Biochemist: The target is a UreE urease accessory N-terminal domain-containing protein from Coriobacteriia.

Target sequence: MLCCEVLGNLGDHGFAAGLGDFDVDHVDIDWHEAFKKLHRKTSEQGREVGIRLGDWVLSRGLSDGDVLGVVEGEGGCGADGRAAVAGAGAGGKKTVVAVRLLPTKCLVVDVAEDHPFMLAKVGWEVGNTHTPLFYGEGAYQVLCEYSEPLERLLSGAHAVELTVAERVLDPARRVSASGHHHPHGEGHHHGEGGHGHDHGSEAGAAALSHGRCHDHDHGPSSHGCCHGHDHHGE

Starting minibinder: MYRFEISEVMYELLKEVLKEKFESDYKKYYRFSEENGKYYIEVKPENEDDIVAFKYVMEIFEELDDEPKLVQ

Structural biologist: The structures and binding effects here are all model predictions, so experiments might show something different.

Biochemist: What does E12T+E16P+D66R do to the binder?

Structural biologist: It is predicted to be strongly deleterious, and no reliable bound structure emerges. E12 only grazes target L2, but E16 rests against target R52, and proline there may distort the first helix. D66R replaces a loop's salt bridge to target R40 with a like charge. Either could hurt, and the starting design stays.

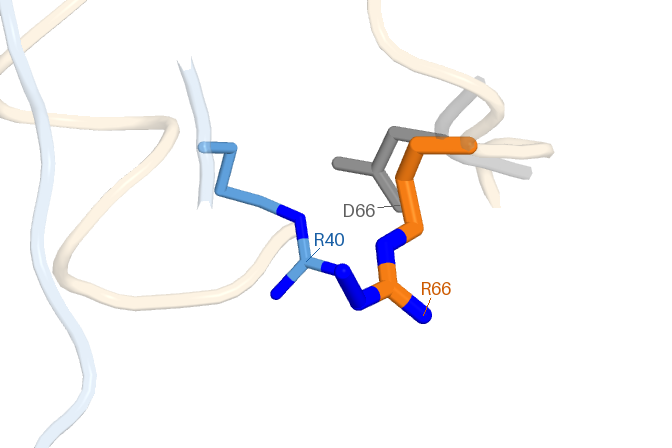
D66R beside target R40, with the old side chain gray, the new one orange and the target residue blue. In every panel, a dashed line is a polar contact in that particular model; some don't hold up in repeat predictions, and the text doesn't count them.

Biochemist: And L18A+E20D, in the first helix?

Structural biologist: This is predicted to bind better and becomes the best design so far. Position 18 has no stable target contact either way, while the shorter aspartate keeps the salt bridge to target R52. The contacts don't reveal which substitution helps.

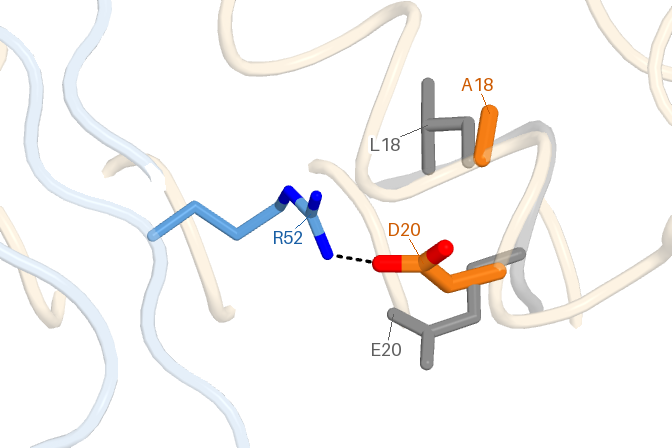
E20D and L18A with target R52.

Biochemist: What about adding E12T+E63F+L64N?

Structural biologist: That is a much poorer predicted binder, with no dependable placement, so it is dropped. E12 and E63 only brush the target, whereas L64, in the third helix, lies against target L38, H39 and R40. Polar asparagine probably spoils that packing, though this round doesn't isolate it.

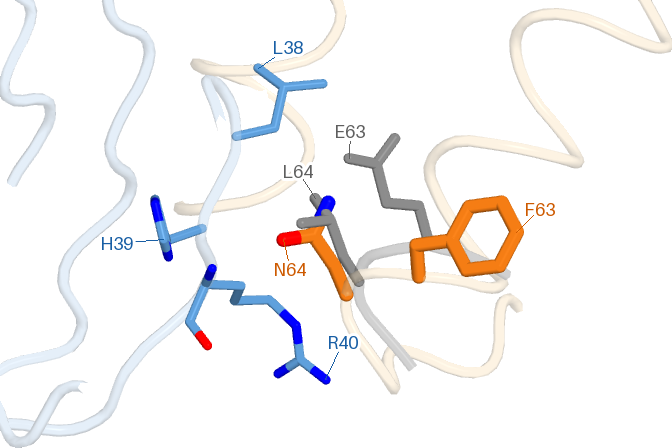
L64N and E63F laid onto the earlier pose, with target L38, H39 and R40.

Biochemist: How does K15Y+E67N fare?

Structural biologist: It is predicted to be neutral and isn't kept. Neither helix position 15 nor loop position 67 steadily touches the target, before or after. Elsewhere, binder L13 gains contact with target G50, while binder D65 loses its backbone hydrogen bond to target R40.

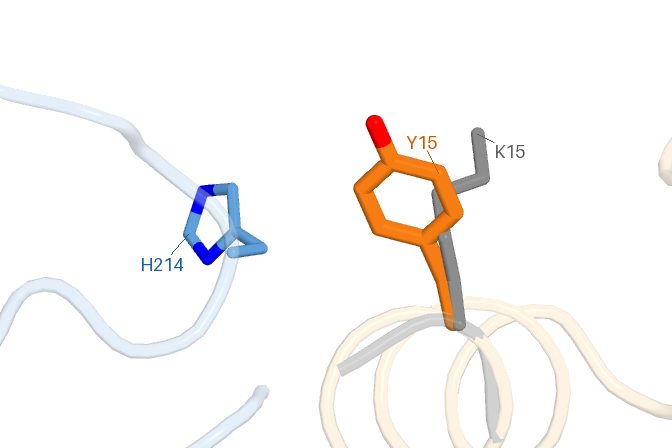
K15Y near target H214, with the old binder laid onto the new pose.

Biochemist: And M10I+D65I+D66Q?

Structural biologist: It is predicted to bind worse and is discarded. All three original residues engage target R40: M10 by packing, D65 through a backbone hydrogen bond and D66 through a salt bridge. Disturbing that cluster may be the cost, but the variant's placement is too uncertain to tell.

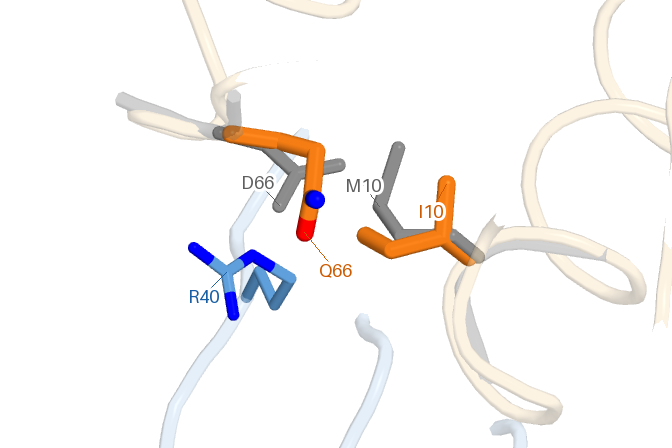
D66Q and M10I laid onto the earlier pose, with target R40.

Biochemist: What does L13N do alone?

Structural biologist: It is predicted to be strongly deleterious, leaving no convincing complex. Leucine reaches from the first helix to target L2 and R52, and a polar amide probably suits their hydrocarbon portions poorly. Leucine stays.

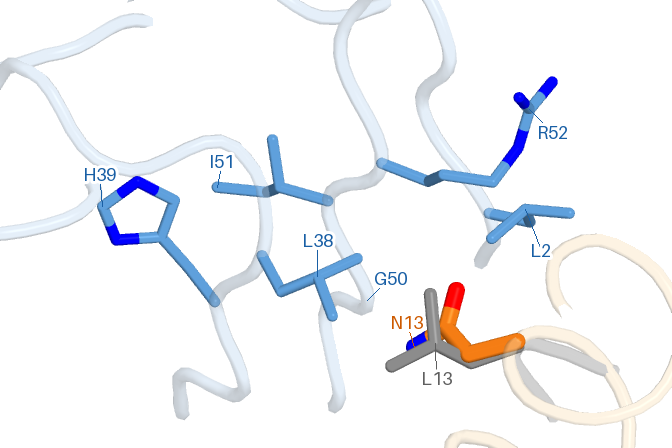
L13N laid onto the earlier pose, near target L2, L38, G50 and R52.

Biochemist: And L13M+D20E+D25S?

Structural biologist: That is predicted to be neutral and isn't adopted. Methionine, still hydrophobic, nestles against target L2, L38 and G50. Glutamate keeps the bridge to target R52, and position 25, in the second helix, stays out of contact. Binder S7 gains a hydrogen bond to target E48, and binder V9 reaches target M1, without net benefit.

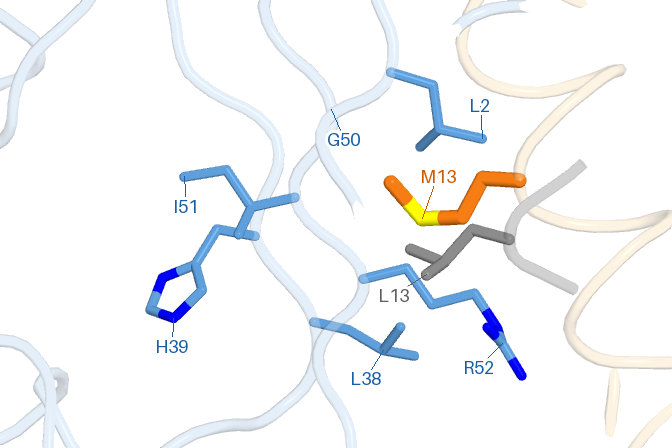
L13M near target L2, L38, G50 and R52.

Biochemist: What about Y11S+K15Y+E16G, along the first helix?

Structural biologist: It is predicted to be beneficial, and all three carry forward. Positions 11 and 15 still lack steady contacts, and glycine gives up most of E16's contact with target R52. The binder shifts: its S7 hydrogen-bonds to target E48, its E12 meets target L2, and its L13 trades target R52 for G50. That reseating may explain the gain, but no single substitution can be credited.

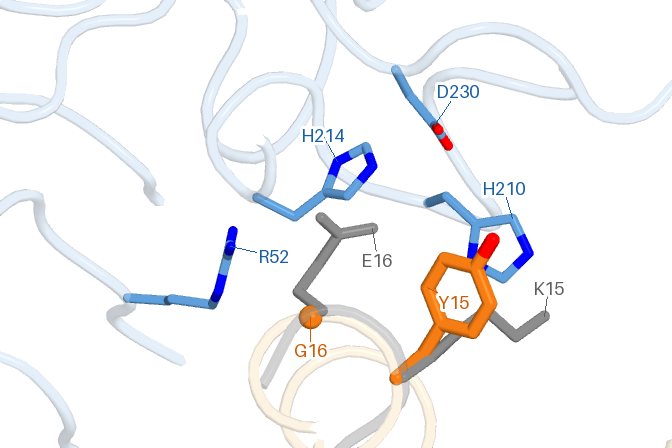
E16G and K15Y with target R52, H210, H214 and D230, the old binder laid onto the new pose.

Biochemist: How does L13F+G16A+E63S compare with that?

Structural biologist: It is predicted to bind much worse, lacks a reliable placement and is dropped. L13 now sits among target L2, L38, G50 and I51, where a rigid ring may not fit. G16 only skims target R52, and E63 target K36 and L38, but their replacements could contribute.

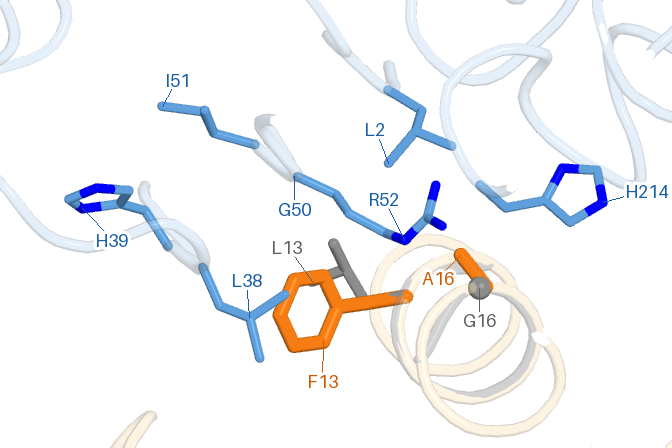
L13F and G16A laid onto the earlier pose, near target L2, L38, G50, I51 and R52.

Biochemist: And D66M?

Structural biologist: It is a much better predicted binder and becomes the best design so far. The loop aspartate's packing and salt bridge with target R40 give way to a methionine that hardly reaches it. The binder shifts, bringing its V9 against target M1. The contacts don't explain so large a gain, but that salt bridge appears dispensable.

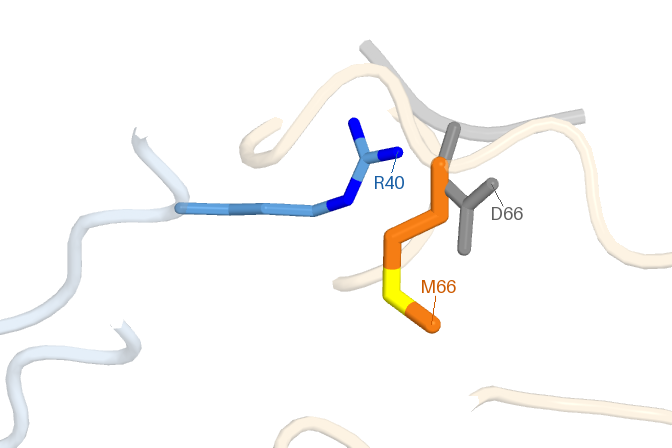
D66M beside target R40.

Biochemist: What does E23G+S33V do?

Structural biologist: It is predicted to be neutral and isn't retained. The binder moves, but neither loop position 23 nor strand position 33 holds a target contact in either version.

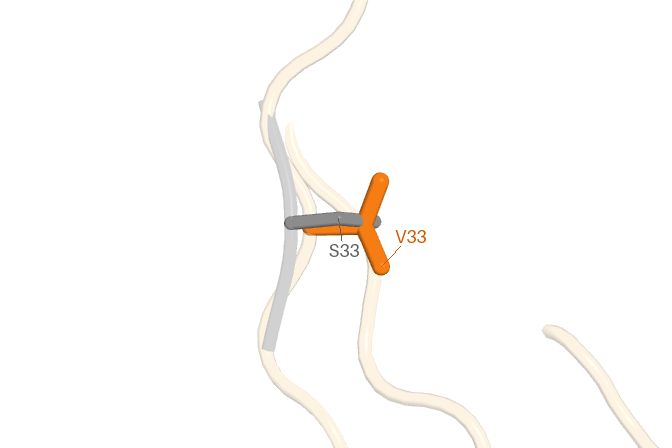
S33V, the old binder laid onto the new pose, with no target residue close enough to draw.

Biochemist: And S33V+Y39F+E59D?

Structural biologist: It is predicted to bind about as well, so nothing carries forward. These positions, in the binder's second and third strands and third helix, remain without lasting target contacts despite a shift in pose.

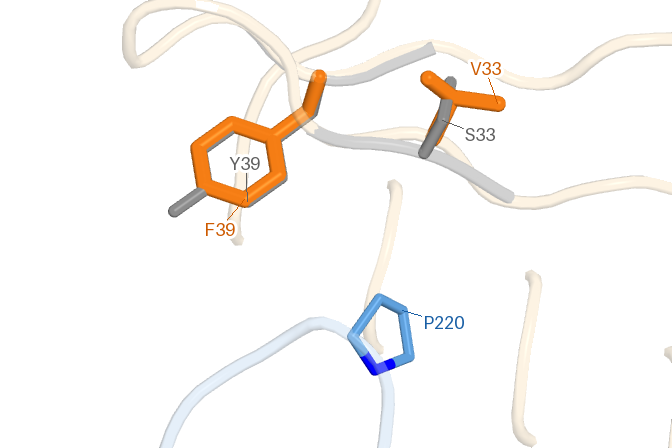
Y39F and S33V with target P220, the old binder laid onto the new pose.

Biochemist: What about L64F?

Structural biologist: It is predicted to be strongly deleterious, so leucine stays. Phenylalanine still lies against target L38, H39 and R40, and even adds a backbone hydrogen bond to R40. However, the binder shifts, and its V17 loses contact with target R52. The larger ring may unseat the first helix.

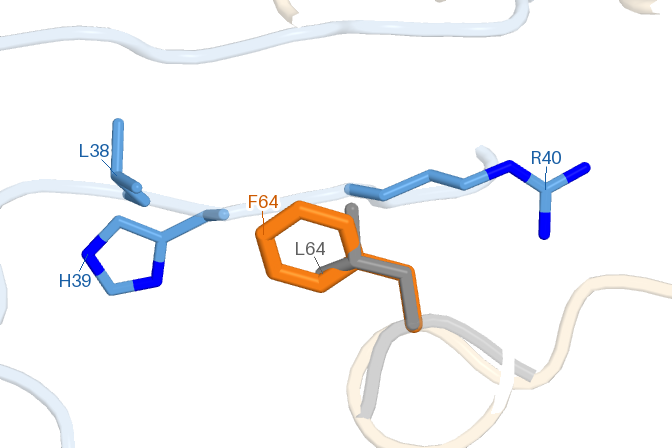
L64F with target L38, H39 and R40, the old binder laid onto the new pose.

Biochemist: How does V9R+L13M+L64I fare?

Structural biologist: It is a much poorer predicted binder, without a trustworthy bound structure, and is set aside. Arginine puts a long, charged chain where valine fits against target M1 and E48, and isoleucine moves the branch point at position 64. Methionine at 13 appears tolerated in an earlier round, so the other two are likelier causes.

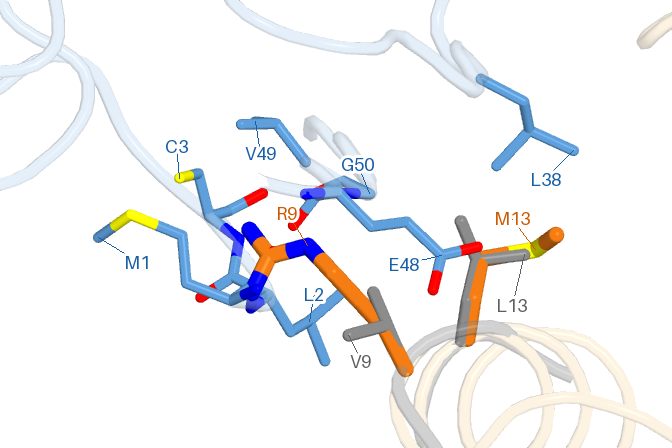
L13M and V9R laid onto the earlier pose, near target M1, L2, L38, E48 and G50.

Biochemist: And V9I+L64E?

Structural biologist: That is predicted to bind much worse and isn't kept. Isoleucine preserves valine's contacts with target M1 and E48. Glutamate still touches target L38 and H39, forms a salt bridge with target K36, and swaps packing against target R40 for a hydrogen bond to its backbone. The binder shifts, and its L13 picks up target L38 and R40. Partly burying a charge may cost more than these contacts repay, though V9I could share the blame.

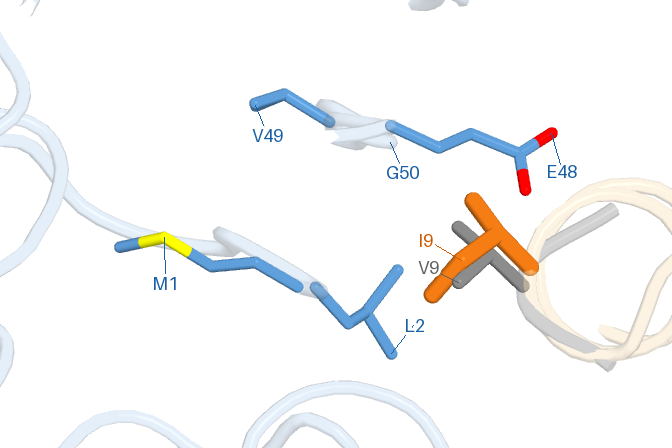
V9I near target M1, L2 and E48, the old binder laid onto the new pose.

Biochemist: What about E23G alone?

Structural biologist: It is predicted to be neutral and is left out. Neither glutamate nor glycine in this loop consistently meets the target.

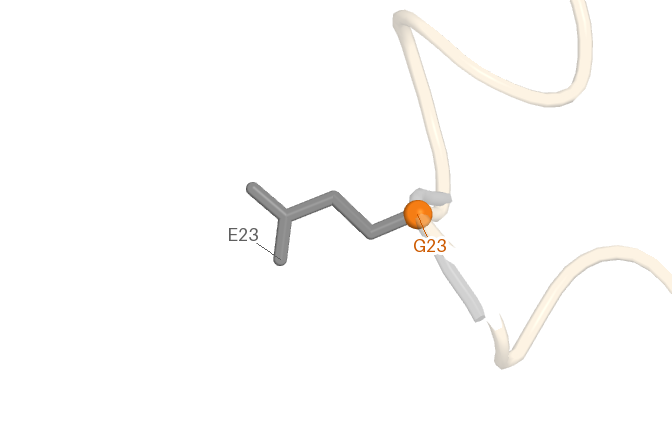
E23G, the old binder laid onto the new pose, with no target residue close enough to draw.

Biochemist: Which design comes out best overall?

Structural biologist: The one carrying Y11S+K15Y+E16G+L18A+E20D+D66M. It is predicted to bind much better than the start, with a confidently modelled interface.

Final sequence: MYRFEISEVMSELLYGVAKDKFESDYKKYYRFSEENGKYYIEVKPENEDDIVAFKYVMEIFEELDMEPKLVQ

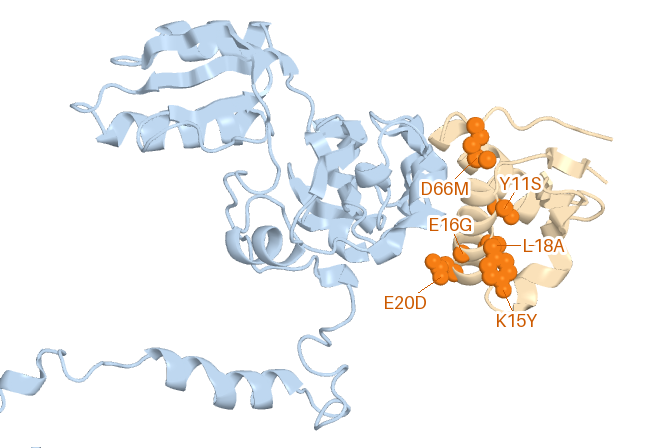
The final complex, target pale blue and binder pale orange, with side chains that differ from the start as orange spheres.

Biochemist: So what does this target want from a binder?

Structural biologist: The predictions favor nonaromatic hydrophobic side chains laid against its strands. From the binder's first helix, V9 meets target M1 and E48, M10 meets target R40, L13 meets target L2 and G50, and V17 meets target L38 and R52. From the third helix, L64 covers target L38, H39 and R40.

Polar contacts flank this patch: binder S7 with target E48, an acidic residue at 20 with target R52, and D65's backbone hydrogen bond with target R40. At 66, methionine is favored over aspartate despite the lost salt bridge.

The clearest things to avoid are asparagine at 13 and phenylalanine at 64, each unfavorable alone. Combined substitutions also cast doubt on a ring at 13, arginine at 9, proline at 16, and isoleucine or polar residues at 64. Above all, the predictions favor preserving the fit of L13 and L64 over adding hydrogen bonds or salt bridges.